A binder for the protease synthase and sporulation negative regulatory protein PAI 1, from unclassified Candidatus Hydrogenedentes, faces a chemically mixed site. Aromatic and aliphatic side chains lie among acids, bases and amides, so covering the oily patches risks stranding polar groups without water or a partner.

The target sequence is: MAASEHEPLSFSRLAPCHIPLLIPLETESYPEPWTFNMFMQEVSNENSRFFLMFEGGRLAGYGGFWLLVDEIHITRVTIAPTLRGRGLAKRLMEYLFEAAHHCGAHTAWLEVRASNLRAIRLYEDLGFVHKGCRKAYYQRTNEDAMVMTRTIGTDIG

The starting binder, a 94-residue minibinder, is: SAEEFLAEALAEAREALNDPDDDEDVADAAGIEVEAERDENGDPYLTFTIRVGPGGPPAIVFRQQLHPRWWLIKRLVKRLKAKYRRLVREARRQ

Folding the sequences together gives this model.
């Protein structure tokens, strides 16, 4: 007899009431965390699509993109540290691609630190390919960014 | 500075709109204007206004908040030009 060990995933679009919930995880996850006002900008920006992912009512992760006409730029993908290693980043990214497709986007773009080999591998497994490099993109660390891109389905319309 | 960043972004957008290799496309892009703006919090935006002209829809406004990682301004403009050309073609088909 096999039973699911994990609660179902659910997704919600970012609303102002969610921001206090995100802050502890954002602060834990990044040396330069987004501020409350930066999350509010994602709420109010008509070009932004930003989502929370819950597992059984608990925040498991969050992420989003900026829509640029018919392309998207991934802005954040964050998974709770205790839940990493379970393919949840993949689940969140797939949700983002579906949302982007419904917005009419054909292509996704992102930047990632060239030294972040784990994230690069994840994005390669998700179908991203290397497209370019921006030297010294991360000014505080003087670190290069790898630019990656992938197609989001076929737009026939 | 934030002021220098916004000025550079605006200049890059204007340069891309007027790309010398697309002189025929410059005529096709004549209906696209860009301005630099700030919201009430001082956050920088680029605002693109697309005007197709007679037979087309009312002016269409694209507002794009600037971000420190805004290195894709040329691609944004390229996608806006593509949208503008589609709108012009549709207006002419009426």
């Amino acid at each position: 007899m096999a039973a699911s060990e994990h609660e179902p995933l659910s997704f919600s679009r970012l609303a102002p009431c969610h921001i206090p919930l995100l802050i502890p995880l954002e602060t834990e996850s990044y040396p330069e965390p987004w501020t409350f006002n930066m999350f509010m900008q994602e709420v109010s920006n008509e070009n932004s699509r930003f989502f929370l992912m819950f597992e059984g009512g608990r925040l498991a992760g969050y992420g989003g993109f900026w829509l640029l006409v018919d392309e998207i730029h991934i802005t954040r993908v964050t998974i709770a540290p205790t839940l990493r290693g379970r393919g949840l980043a993949k689940r969140l990214m797939e949700y983002l691609f579906e949302a982007a497709h419904h917005c009419g986007a054909h292509t996704a773009w992102l930047e990632v630190r060239a030294s972040n080999l784990r994230a690069i591998r994840l994005y390669e497994d998700l179908g991203f390919v290397h497209k370019g490099c921006r030297k010294a993109y991360y000014q505080r660390t003087n670190e290069d960014a790898m630019v990656m891109t992938r197609t989001i389905g076929t737009d026939i319309g | 500075s934030a002021e220098e960043f916004l000025a550079e972004a605006l200049a890059e957008a204007r340069e891309a709109l007027n790309d010398p290799d697309d002189d025929e496309d410059v005529a096709d892009a004549a209906g696209i204007e860009v301005e630099a703006e700030r919201d009430e919090n001082g956050d920088p935006y680029l605002t693109f206004t697309i005007r197709v002209g007679p037979g087309g829809p009312p002016a269409i406004v694209f507002r794009q908040q600037l971000h420190p990682r805004w290195w894709l301004i040329k691609r944004l403009v390229k996608r806006l030009k593509a949208k503008y050309r589609r709108l012009v073609r549709e207006a002419r088909r009426q």

Every structure and outcome here comes from computation, with nothing measured by experiment. Each trial alters the parent, meaning the best design so far.

## Trial 1: position 65

What does tyrosine in place of Gln65, on the binder's third strand, do? Predicted affinity decreases. The glutamine rests against target Gln41, whereas the tyrosine variant cannot be placed reliably on the target. The ring may be too bulky here, though that is only an inference. Gln65 stays.

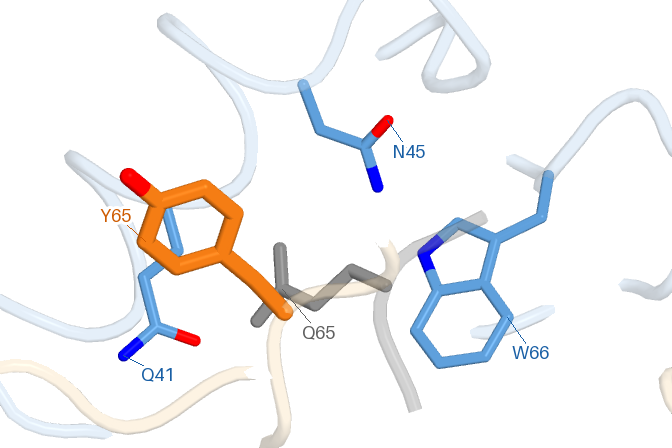
Tyrosine in place of Gln65 near target Gln41, Asn45 and Trp66, with the old side chain gray, the new one orange and target residues blue. Throughout, dashed lines are the polar contacts of just the one model drawn; the text goes by what most predictions agree on, which may be fewer bonds.

## Trial 2: position 70

How does phenylalanine in place of Trp70, in the loop after that strand, fare? The modelled interaction gets stronger. Tryptophan lies against target Trp66, while phenylalanine meets target His73 and Thr75. The smaller ring probably settles more easily into this part of the surface, and it is carried forward.

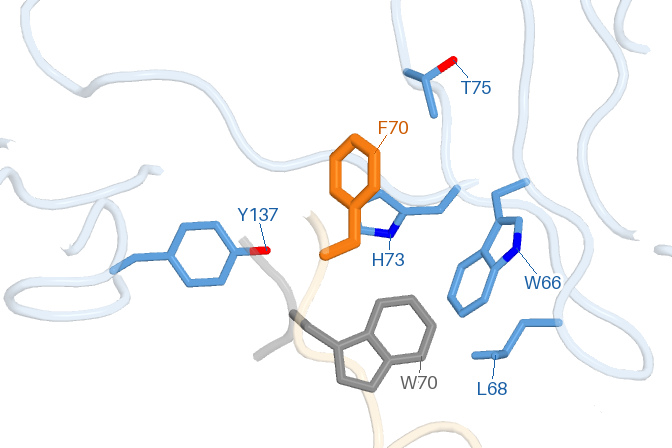
Phenylalanine in place of Trp70, with target Trp66, Leu68, His73, Thr75 and Tyr137.

## Trial 3: positions 62 and 80

What follows from tyrosine in place of Phe62, on the third strand, and valine in place of Leu80, on the second helix? Predicted binding is stronger. Both original residues touch target Val69. Tyrosine preserves that contact, while the shorter valine only grazes it.

Elsewhere, binder Arg63 gains a salt bridge to target Glu46, binder Gln64 meets target Asn47, and binder Phe70 reaches target Trp66. Neither replacement can be credited alone, and both enter the parent.

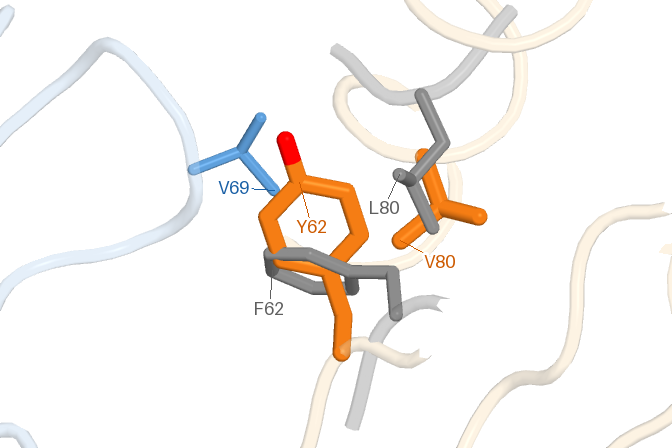
Tyrosine in place of Phe62 and valine in place of Leu80, beside target Val69.

## Trial 4: position 63

Does lysine in place of Arg63, on the third strand, matter? Predicted affinity is essentially unchanged. Arginine forms a salt bridge with target Glu46 and a backbone hydrogen bond with target Asn47, whereas lysine merely brushes Asn47. New contacts may compensate, including backbone hydrogen bonds from binder Gln65 to target Trp66 and from binder Trp71 to target Arg134. The parent keeps arginine.

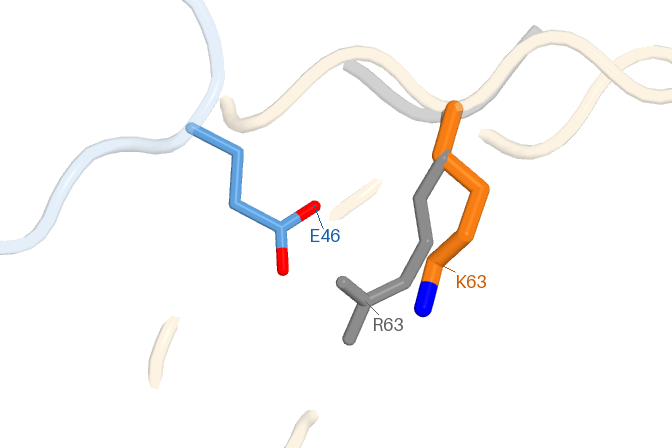
Lysine in place of Arg63, near target Glu46.

## Trial 5: positions 64, 68 and 70

What happens with aspartate in place of Gln64 on the strand, plus tyrosine in place of Pro68 and leucine in place of Phe70 in the loop? The variant underperforms badly in silico. Aspartate trades contact with target Asn47 for a faint touch on Asn45. Tyrosine finds no lasting partner, where proline skims target Gln41.

Leucine holds none of phenylalanine's contacts with target Trp34, Trp66, His73 and Thr75. Losing a ring among those aromatic neighbours is a plausible cost, but the replacements cannot be separated. None is kept.

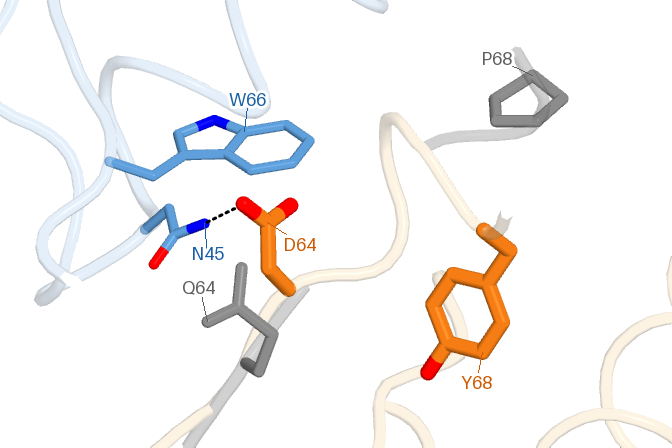
Aspartate in place of Gln64 and tyrosine in place of Pro68 near target Asn45 and Trp66, with the old binder laid onto the new pose.

## Trial 6: positions 67, 72 and 79

How does the binder respond to methionine in place of His67 and glutamine in place of Leu72, both in the loop, with isoleucine in place of Arg79 on the second helix? Predicted affinity decreases sharply. Methionine still touches target Glu42 but loses histidine's hydrogen bond to it and its contact with target Trp66. Glutamine retains Trp66 while giving up leucine's hold on target Leu68 and His73.

Isoleucine cannot reproduce arginine's salt bridges to target Asp70 and Glu71, although binder Lys83 picks up Asp70. Any of these losses could contribute, and the parent stands.

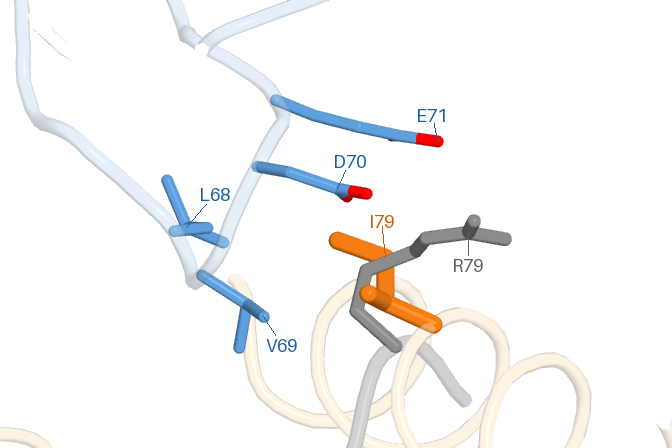
Isoleucine in place of Arg79, with target Leu68, Val69, Asp70 and Glu71.

## Trial 7: position 68

What is the effect of asparagine in place of the loop's Pro68 on its own? The modelled interaction gets weaker. Proline hardly reaches target Gln41, and asparagine has no stable contact. Next door, however, binder Arg69 shifts from target Trp34 and Met38 to Trp66, and binder Phe70 also loses Trp34. Proline restricts the backbone, so it may hold its neighbours in position. It is retained.

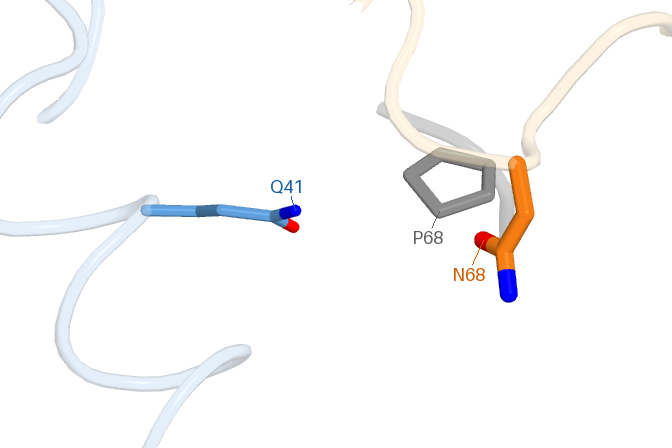
Asparagine in place of Pro68, near target Gln41.

## Trial 8: position 64

Where does serine in place of the strand's Gln64 lead? Predicted binding is weaker. Glutamine sits against target Asn47, which the short serine scarcely reaches. Binder Gln65 gains a hydrogen bond to target Asn45, but binder Arg63 loses its salt bridge and binder Phe70 leaves target Trp66. Glutamine's reach may help seat the strand, and it stays.

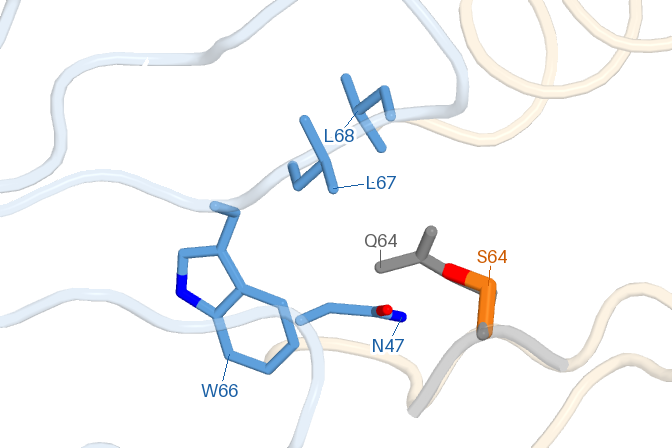
Serine in place of Gln64, with target Asn47, Trp66, Leu67 and Leu68.

## Trial 9: positions 64 and 65

What comes of glutamate in place of Gln64 together with methionine in place of Gln65? The modelled interaction gets much weaker. In the parent, both glutamines engage target Asn47, and Gln65 also touches target Asn45. The variant has no dependable pose to compare. An added negative charge near target Glu46, or the loss of the amides, might be responsible. Both replacements are dropped.

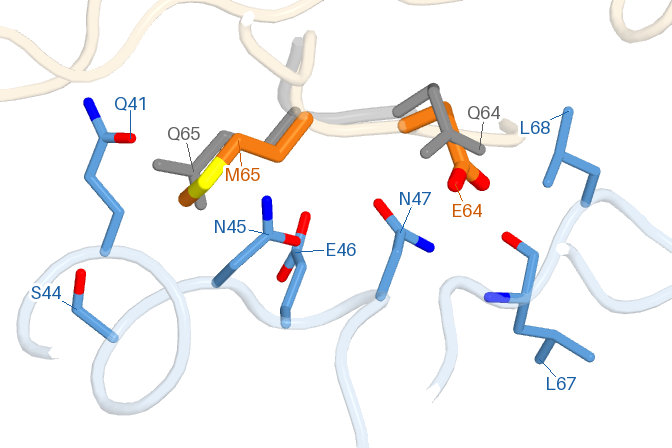
Glutamate in place of Gln64 and methionine in place of Gln65, laid onto the parent's pose, with target Gln41, Ser44 to Asn47, Leu67 and Leu68.

## Trial 10: positions 63 and 65

How do tyrosine in place of Arg63 and histidine in place of Gln65 perform on the strand? They underperform by a wide margin in silico. Tyrosine keeps the backbone hydrogen bond to target Asn47 but cannot form the salt bridge to target Glu46. Histidine touches target Asn45 and Trp66, without glutamine's backbone bond to Asn47.

Since lysine loses the same salt bridge at no net cost, that loss alone seems an unlikely explanation. The parent is unchanged.

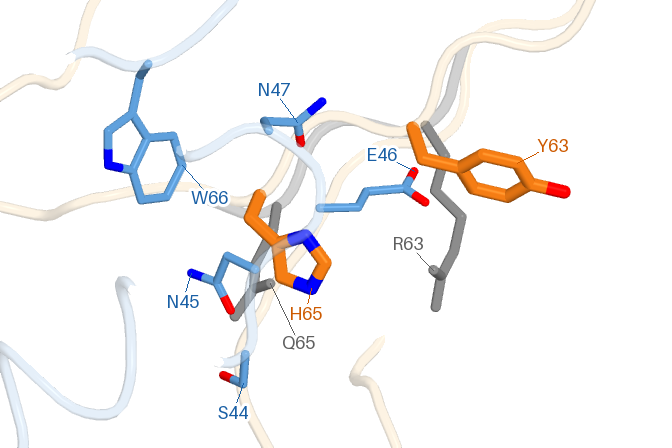
Tyrosine in place of Arg63 and histidine in place of Gln65, with target Ser44 to Asn47 and Trp66.

## Trial 11: position 72

What does isoleucine in place of the loop's Leu72 do? Predicted affinity increases. Both isomers contact target Trp66, Leu68 and His73. The differences lie nearby: binder Phe70 leaves His73, while binder Trp71 gains contact with target Arg134 and Tyr137, including a backbone hydrogen bond to Arg134. Branching closer to the backbone may reposition the loop favorably. Isoleucine joins the parent.

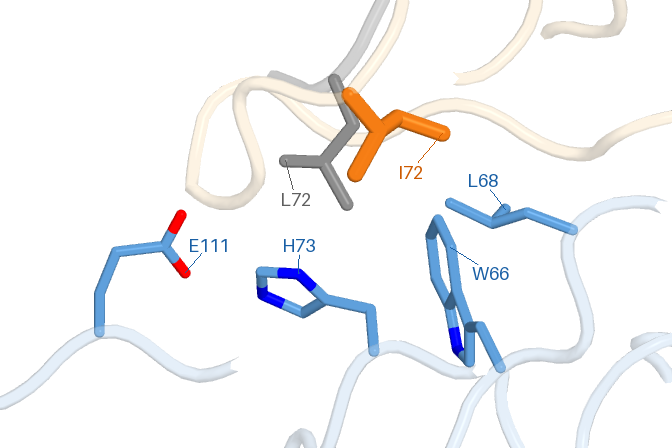
Isoleucine in place of Leu72, with target Trp66, Leu68, His73 and Glu111.

## Trial 12: positions 45, 60 and 71

What results from glutamine in place of Tyr45 on the second strand, leucine in place of Ile60 on the third, and tyrosine in place of Trp71 in the loop? The variant outperforms the parent in silico. Position 45 loses a marginal touch on target Ser44 and Asn45, and position 60 has no persistent contact either way. Tyr71 stays against target Arg134 and Tyr137, without the backbone hydrogen bond.

Meanwhile, binder Tyr62 gains hydrogen bonds to the backbone of target Leu67 and Val69, and binder Asp43 settles against target Gln41. These gains may explain the result, but no single replacement earns the credit. All are carried forward.

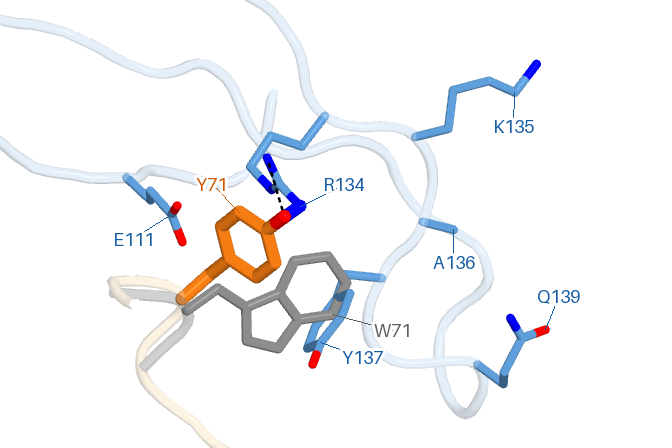
Tyrosine in place of Trp71, with target Glu111, Arg134 to Tyr137 and Gln139.

## Trial 13: positions 62 and 66

What about phenylalanine in place of the strand's Tyr62, with glutamate in place of the loop's Leu66? Predicted binding is far weaker, and no trustworthy pose emerges. Phenylalanine lacks the hydroxyl that can bond to the target backbone at Leu67 and Val69. Glutamate puts a charge where leucine lightly touches target Trp66. Either could be costly, and neither is adopted.

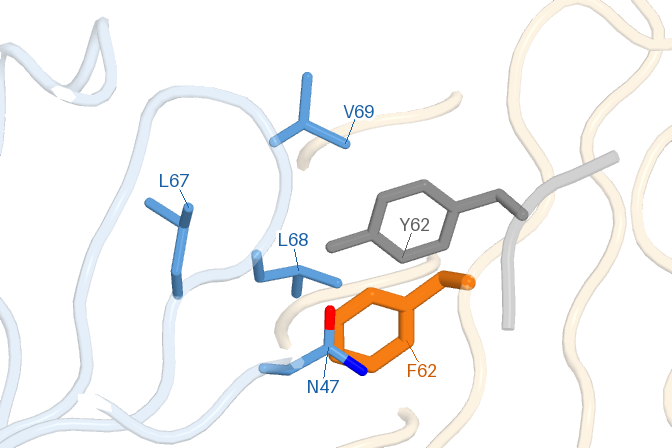
Phenylalanine in place of Tyr62, with target Asn47, Leu67, Leu68 and Val69.

## Trial 14: position 68

How does isoleucine in place of Pro68 compare? Predicted affinity decreases. Proline now grazes target Tyr137, while isoleucine makes no consistent contact. Binder His67 gains target Gln41, but binder Asp43, Gln64 and Ile72 lose contact with target Gln41, Leu68 and His73, respectively. As with asparagine, the effects appear elsewhere, suggesting a role in shaping the loop. Proline remains.

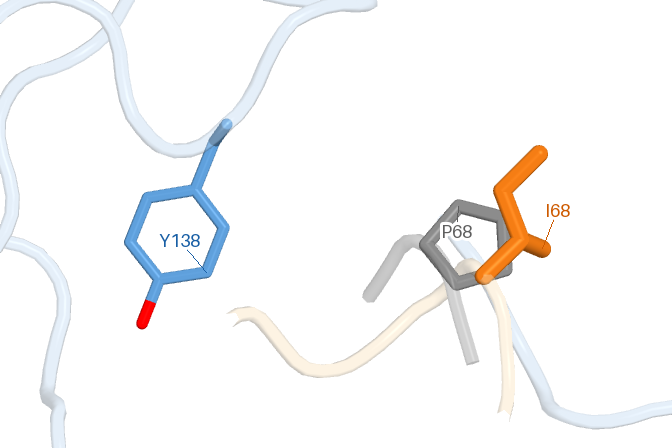
Isoleucine in place of Pro68, with target Tyr138.

## Trial 15: position 72

What does methionine in place of Ile72 bring? The modelled interaction gets markedly weaker. In this parent, isoleucine contacts target Leu68 and His73, whereas methionine keeps Leu68 but exchanges His73 for Trp66. Binder His67 loses target Met38, and binder Phe70 loses target Trp66. The flexible, unbranched chain may support the loop less well, and it is set aside.

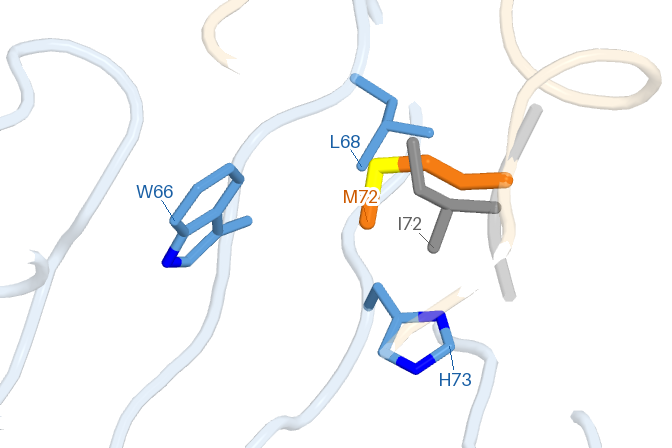
Methionine in place of Ile72, with target Trp66, Leu68 and His73.

## What the target asks of a binder

The best design comes from trial 12. It has a confidently modelled interface and far stronger predicted binding than the start.

Its sequence is: SAEEFLAEALAEAREALNDPDDDEDVADAAGIEVEAERDENGDPQLTFTIRVGPGGPPALVYRQQLHPRFYIIKRLVKRVKAKYRRLVREARRQ

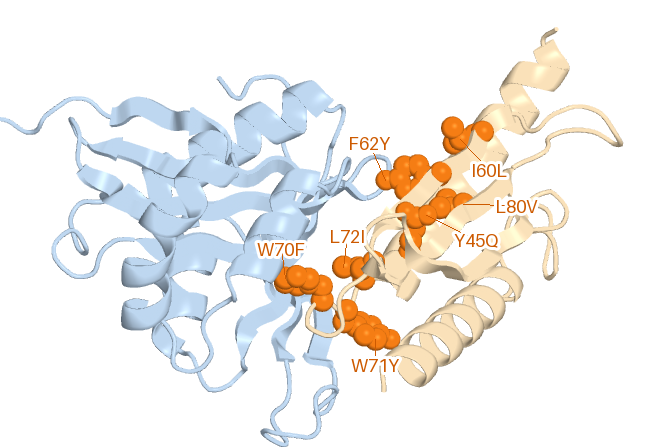
The final complex, with the target pale blue, the binder pale orange and side chains that differ from the start as orange spheres.

In the binder's loop, the predictions favor a compact aromatic at 70, against target Trp34, Trp66 and Thr75, and a branched aliphatic at 72, ideally isoleucine, against target Leu68 and His73. Binder Tyr71 covers target Arg134 and Tyr137, His67 meets target Met38 and Trp66, and Pro68 probably shapes the loop.

On the strand, they favor glutamines at 64 and 65, against target Leu68 and Asn45, while 63 accepts arginine or lysine. Tyr62 bonds to the target backbone, and the helix's Arg79 pairs with target Asp70 and Glu71, though neither position is tested alone. Binder Asp43 and Arg75 add hydrogen bonds to target Gln41 and His73.

The predictions argue against tyrosine at 65, serine at 64, methionine at 72 and replacing Pro68. Acids at 64 or 66 also look unfavorable, but that evidence comes only from combined replacements.